Student: The target is a universal stress protein from Desulfopila sp. IMCC35006, possibly one domain of it: MIRRGIPMKNIQRIVVGIDFSDYSPKILEYASWVAENNSAEIVAVNVINQTRIEEVAADLNDEHFTSEVVQKFIQDETQKRQQQLTELLPQWVSAEVSFRTVVKNGIPYEQILQVVDDEKADILVISSRGRTNFQDYMFGTTAEKIFRHSPISVLSCNLL

The starting design is a 64-residue minibinder: LPRRREEIQIIFEKPNPENERIYEQLLELILEFLRERGENFTVREEPDDDGTSYRVSIFPSPPQ

In silico complex, binder last:
């Protein structure tokens, strides 16, 4: 028996790409709404950008200690960003919605799509621009790569 | 009196039957969210020429 107006619960897992921009709260509100209506779980993902890791390595100028310093940077950033996610999500995600947090490092669109695959996500939620913190172009390339390569529906929020 | 103009996009570039149903449900849920907040909105659908992708843009506006 199929009830009219009742979703078939096709959305069970939602990956949300968080860049800590001013738009992160908004996309979490959308993700929370969708999750509530489907009893879905949210997996929030942040990526330590490969470019930032390369900048740290380049700043050392001295090849003697680059590997250990880079590893320490990644460890410290991971812990910091994990804490930021844990503080952010309860503010914008409904108490009725279960969530997990993941911090990756590397090329953002690749790492986000890897999480989509690993988690068997049904939808991906991102922000395509972070105007208050970054220039629009920087986030446009990540969004373009995601739109081109995502195997699942993408919900994106951006400013015009 | 700055106004933030936002665009919500739902994009699906690699369709299969299950993803098409998820796309349609997602669109309905987003429009329902905006209606509950009393927001006006316009919707612009842009299917590509071969029908293999679905793109819809939603442009919310404040109730004012």
């Amino acid at each position: 028996m199929i009830r009219r107006g009742i979703p078939m619960k096709n959305i069970q897992r939602i990956v949300v790409g968080i860049d800590f921009s001013d738009y992160s709260p908004k996309i979490l509100e959308y993700a929370s709404w969708v999750a509530e209506n489907n009893s879905a779980e949210i997996v929030a993902v942040n990526v330590i950008n490969q470019t930032r890791i390369e900048e740290v390595a380049a700043d050392l100028n001295d090849e003697h200690f680059t590997s250990e310093v880079v590893q320490k940077f990644i460890q410290d950033e991971t812990q910091k960003r994990q804490q930021q996610l844990t503080e952010l999500l309860p503010q914008w995600v409904s108490a009725e919605v279960s969530f997990r947090t993941v911090v990756k490092n590397g090329i953002p669109y690749e790492q986000i799509l890897q999480v989509v695959d690993d988690e068997k996500a049904d939808i991906l939620v991102i922000s395509s621009r972070g105007r208050t913190n970054f220039q629009d172009y920087m986030f446009g390339t990540t969004a373009e790569k995601i739109f081109r390569h995502s195997p699942i529906s993408v919900l994106s929020c951006n400013l015009l | 009196l700055p106004r933030r103009r936002e665009e919500i996009q739902i994009i699906f570039e690699k369709p299969n039957p299950e993803n098409e149903r998820i796309y349609e449900q997602l669109l309905e849920l987003i429009l329902e969210f905006l209606r509950e907040r009393g927001e006006n909105f316009t919707v612009r659908e842009e299917p590509d020429d071969d029908g293999t992708s679905y793109r819809v843009s939603i442009f919310p506006s404040p109730p004012q």

Where does it sit?

Tutor: Its first strand pairs with the target strand from V154 to N158, while its first helix lies against target Y30, W33 and V34. All structures and binding effects here are computed, not measured. Each trial modifies the parent, meaning the best design so far.

Student: Binder loop residue E13 has no steady target contact. What is the verdict on E13->T: tighter, looser or the same?

Tutor: Predicted binding is about the same, so the parent stays. T13 hydrogen-bonds to the backbone of target S150 and I152, and contacts appear elsewhere, apparently with little net benefit.

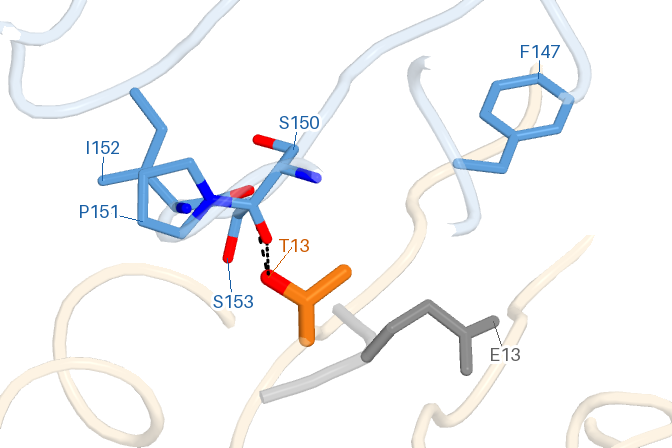
E13->T near target S150, P151 and I152, with the old side chain gray, the new one orange and target residues blue. The close-ups each come from a single predicted structure, whose polar contacts are dashed; a bond that most other predictions lack is treated as absent in the text.

Student: Binder helix residue R37 sits near the like-charged target K26. Is R37->H predicted to strengthen or weaken binding?

Tutor: Neither, so it is not kept. H37 makes no steady contact, and the repulsion it removes may be minor.

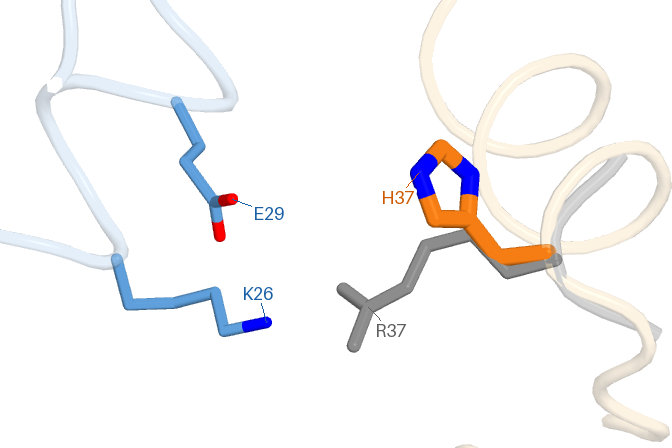
R37->H near target K26 and E29.

Student: Binder loop residue R5 shares a backbone hydrogen bond with target L160. In the binder helix, L29 touches target W33, V34 and N37, and F33 rests on target Y30 and W33. What happens with R5->V/L29->D/F33->Y?

Tutor: Predicted binding improves, and this becomes the parent. V5 lies against target K26 and L159, while binder R4 takes over the backbone bond. D29 adds hydrogen bonds to target N37 and N38. Y33 keeps the aromatic packing and hydrogen-bonds to target E29. Satisfying these polar groups plausibly helps, but no single mutation can take the credit.

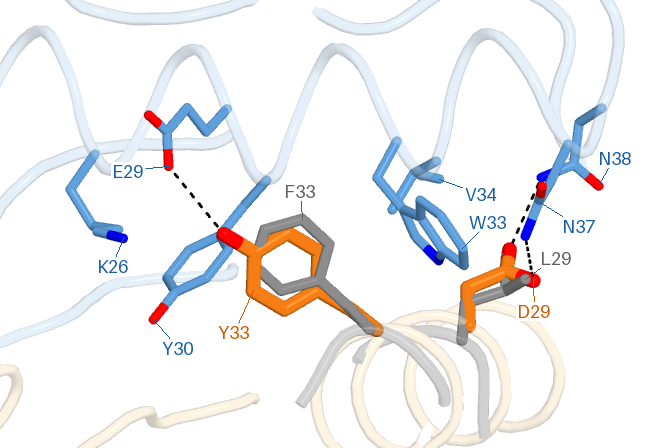
L29->D/F33->Y near target E29, Y30, W33, N37 and N38.

Student: Binder strand residue E6 pairs with the backbone of target N158 and touches L160. Does binding rise after E6->H?

Tutor: No, the prediction stays flat, and E6 remains. H6 makes the same contacts, probably because backbone pairing asks little of this side chain.

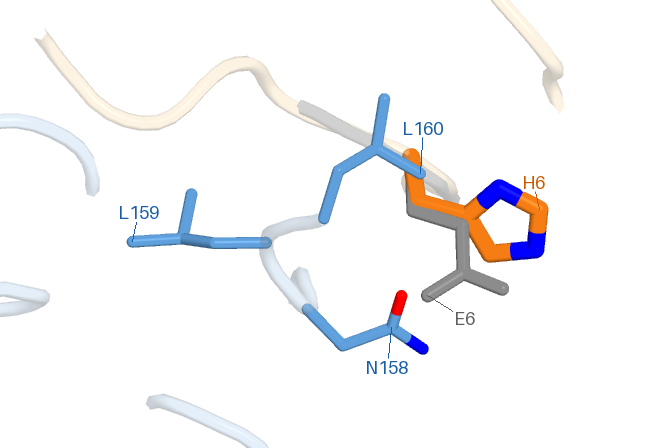
E6->H near target N158, L159 and L160.

Student: Binder strand residue I11 touches target F147 and pairs with target V154. How does I11->V look?

Tutor: Unremarkable, with predicted binding about level, so the parent stands. V11 preserves both contacts, suggesting that a smaller branched hydrophobe suffices.

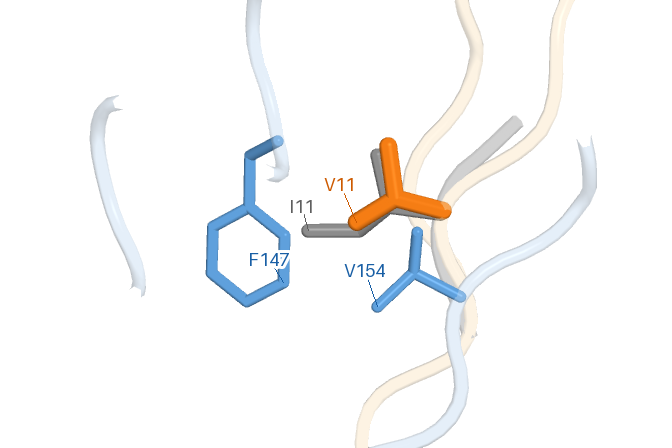
I11->V near target F147 and V154.

Student: Binder strand residue E7 pairs with the backbone of target N158. Is E7->L tighter, looser or the same?

Tutor: Looser in the prediction, so E7 stays. L7 keeps the pairing and touches target L160, but binder R3, R4 and V5 lose contacts. That loop rearrangement may outweigh the new contacts, including a backbone bond from V5 to target L160.

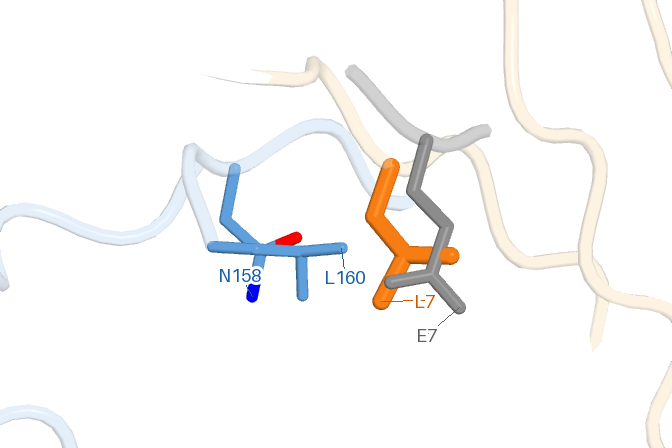
E7->L near target N158 and L160.

Student: Binder D29 hydrogen-bonds to target W33, N37 and N38. Is D29->R expected to strengthen or weaken binding?

Tutor: It is predicted to weaken it greatly and is dropped. No reliable binding arrangement emerges, so the new contacts are unknown. A long, positive side chain probably suits this spot poorly, where aspartate can accept hydrogen bonds from the asparagines.

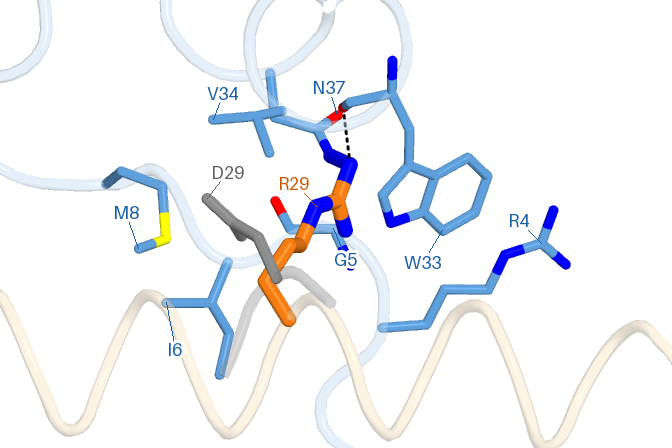
D29->R near target M8, W33, V34 and N37.

Student: Binder Y33 rests on target Y30 and W33 and bonds to target E29. What happens with Y33->D?

Tutor: Predicted binding gets much weaker, so Y33 stays. The binder cannot be placed with confidence. Aspartate lacks the ring that phenylalanine and tyrosine share, and its charge may repel target E29.

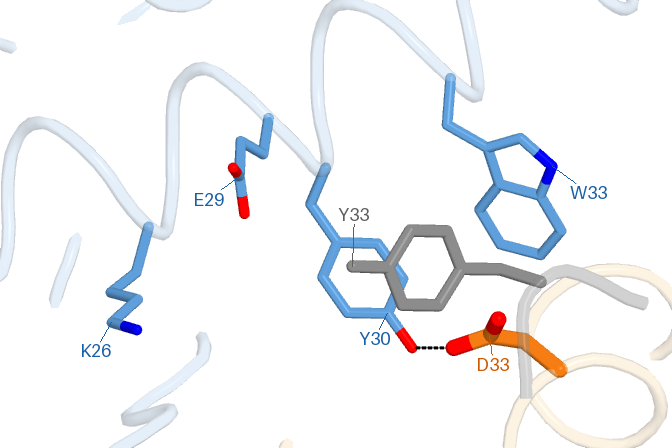
Y33->D near target E29, Y30 and W33.

Student: In this parent, binder E13 touches target R148. Does binding rise after E13->P?

Tutor: No, modelled binding stays flat, and the parent holds. P13 leans on target P151 and I152 instead, perhaps trading one modest contact for another.

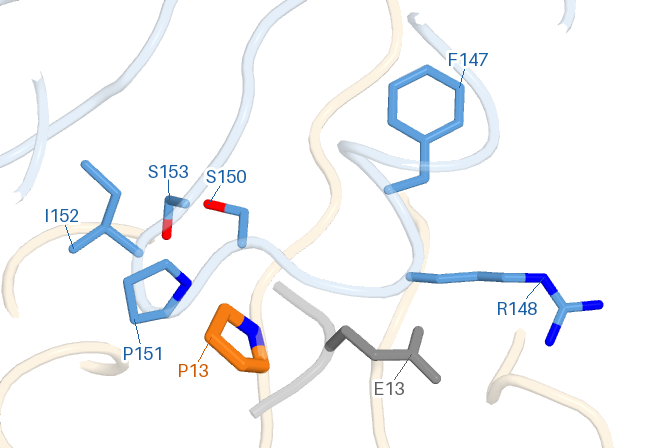
E13->P near target R148, P151 and I152.

Student: Binder loop residue R4 lies against target L160 and bonds to its backbone. How does R4->L look?

Tutor: Predicted binding is essentially unchanged, so R4 remains. L4 keeps both interactions, suggesting that the charge is dispensable.

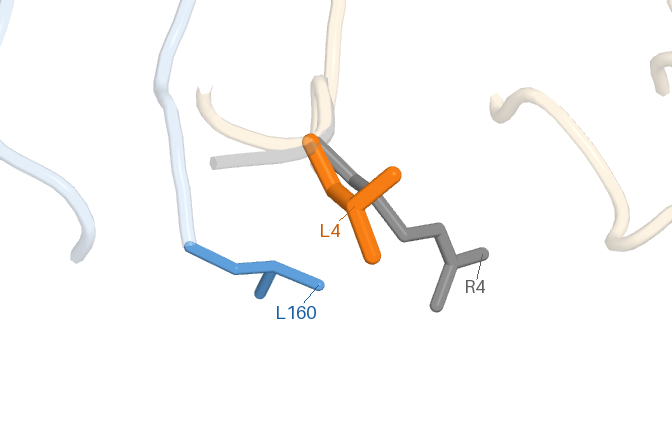
R4->L beside target L160.

Student: Binder V5 sits against target K26 and L159. What is the verdict on V5->I?

Tutor: Looser, by prediction, so V5 stays. I5 touches the same residues, so the contacts do not explain the loss. The extra bulk may fit less comfortably.

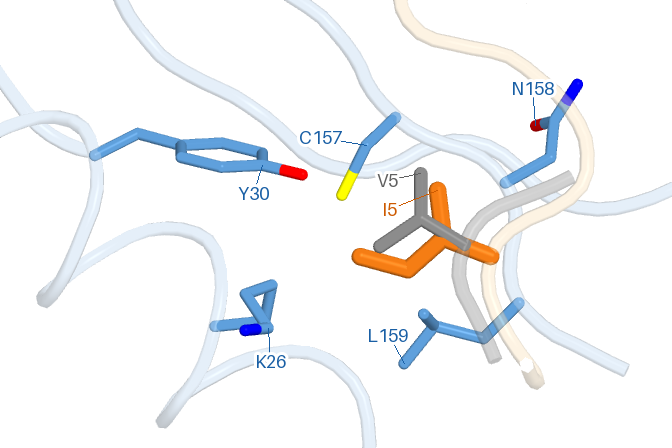
V5->I near target K26, Y30 and L159.

Student: Is E13->R, replacing the binder glutamate that touches target R148, predicted to strengthen or weaken binding?

Tutor: Neither, and the parent is retained. R13 hydrogen-bonds to the backbone of target F147, R148 and S150. As with threonine, such bonds may merely replace bonds to water.

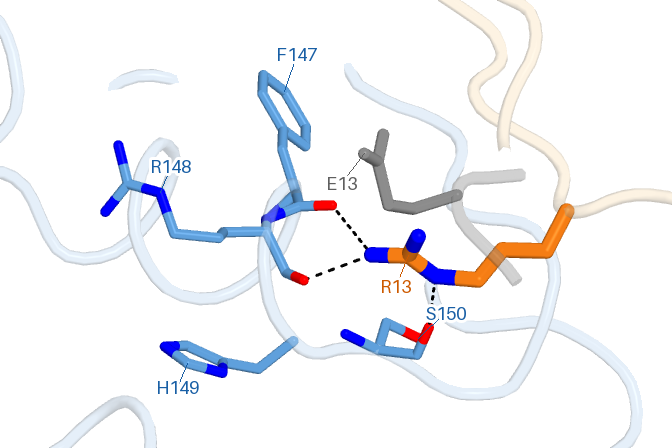
E13->R near target F147, R148 and S150.

Student: Binder R37 now only grazes target W33. What happens if we go with R37->W?

Tutor: Computed binding gets far weaker, and the mutation is discarded. There is no trustworthy complex to read contacts from. Since histidine is tolerated in the starting design, the larger tryptophan may crowd the helix interface, though the parents differ.

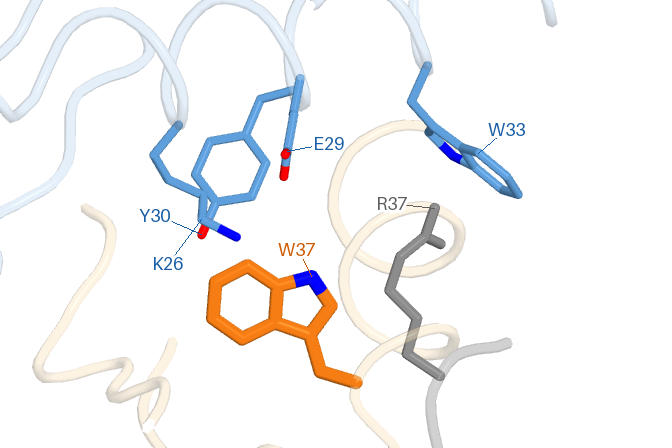
R37->W laid onto the parent's pose, near target K26, E29, Y30 and W33.

Student: Binder strand residue I8 rests against target Y30. Does binding rise after I8->K?

Tutor: No, it is predicted to fall sharply, so I8 stays. The binder shifts, K8 meets target L159 instead, and binder R3, R4 and V5 lose contacts. A charge is probably costly to bury against that ring.

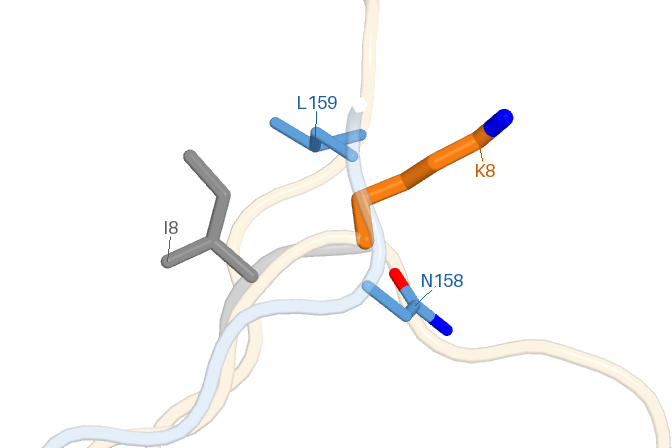
I8->K near target N158 and L159, with the parent laid onto the new pose.

Student: Binder strand residue F12 touches target S153. How does F12->Q look?

Tutor: Promising: predicted binding improves, making this the new parent. Q12 contacts target I152 and S153 and hydrogen-bonds to the serine. An amide likely suits this polar spot better than a phenyl ring.

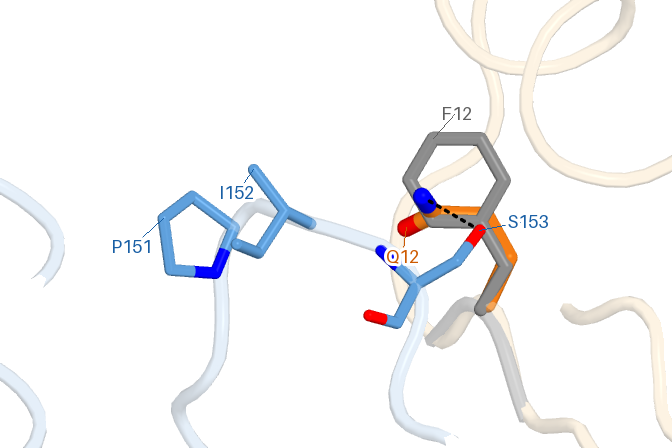
F12->Q near target P151, I152 and S153.

Student: Binder E7 now has both backbone pairing and another hydrogen bond with target N158. In the binder helix, D29 bonds to target W33, N37 and N38, and E32 touches target W33. Is E7->T/D29->N/E32->P tighter, looser or the same?

Tutor: Far looser in the prediction, so the parent stands. T7 keeps only the backbone pairing, N29 retains the bonds of D29, and P32 has no steady contact. Binder R3 also loses contacts, including a salt bridge to target D22. Proline may disrupt the helix, but this trial cannot separate the mutations.

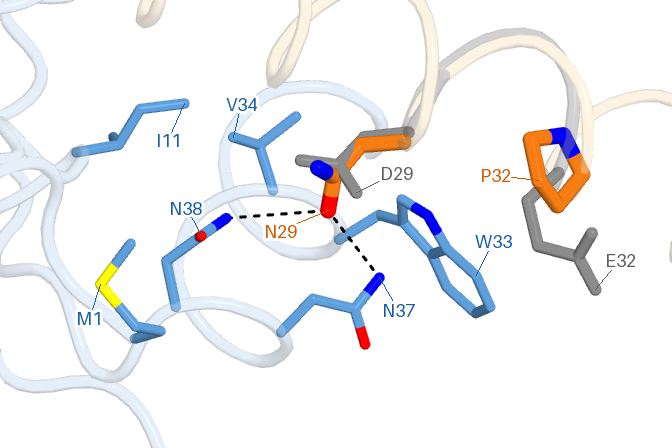
D29->N/E32->P near target W33, V34, N37 and N38.

Student: Which design is best overall?

Tutor: The one carrying R5->V/F12->Q/L29->D/F33->Y. Its modelled interface is confident, and it is predicted to bind far better than the start: LPRRVEEIQIIQEKPNPENERIYEQLLEDILEYLRERGENFTVREEPDDDGTSYRVSIFPSPPQ

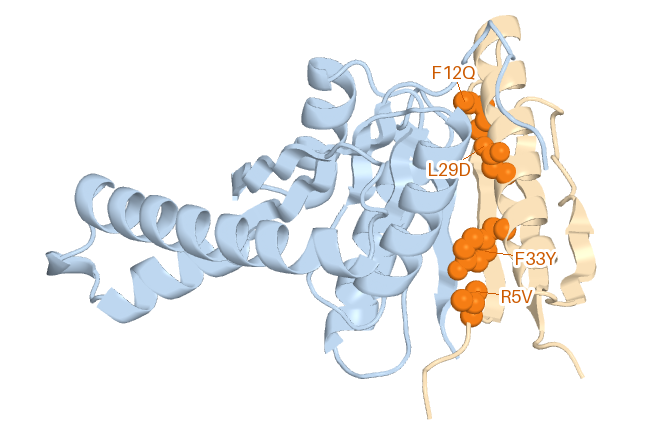
The final complex, with the target pale blue, the binder pale orange and side chains that differ from the start as orange spheres.

Student: What does this target want from a binder?

Tutor: The predictions favor a strand whose backbone pairs with target V154, S156 and N158, with hydrophobic binder I8, I10 and I11 covering target Y30, L155 and F147, respectively. Valine also serves at binder position 11 and beats isoleucine at position 5. At position 12, they favor glutamine, which can hydrogen-bond to target S153.

On the binder helix, L26 and I30 cover the hydrophobic patch around target L155. The favored combination includes a short hydrogen-bond acceptor, D29, facing target N37 and N38, and an aromatic Y33 that lies on target Y30 and W33 while reaching target E29.

Binder positions 4, 6 and 13 tolerate the replacements tried, and extra contacts alone do not ensure a gain. The predictions disfavor leucine at binder position 7, lysine at 8, arginine at 29, aspartate at 33, tryptophan at 37 and possibly proline within the helix.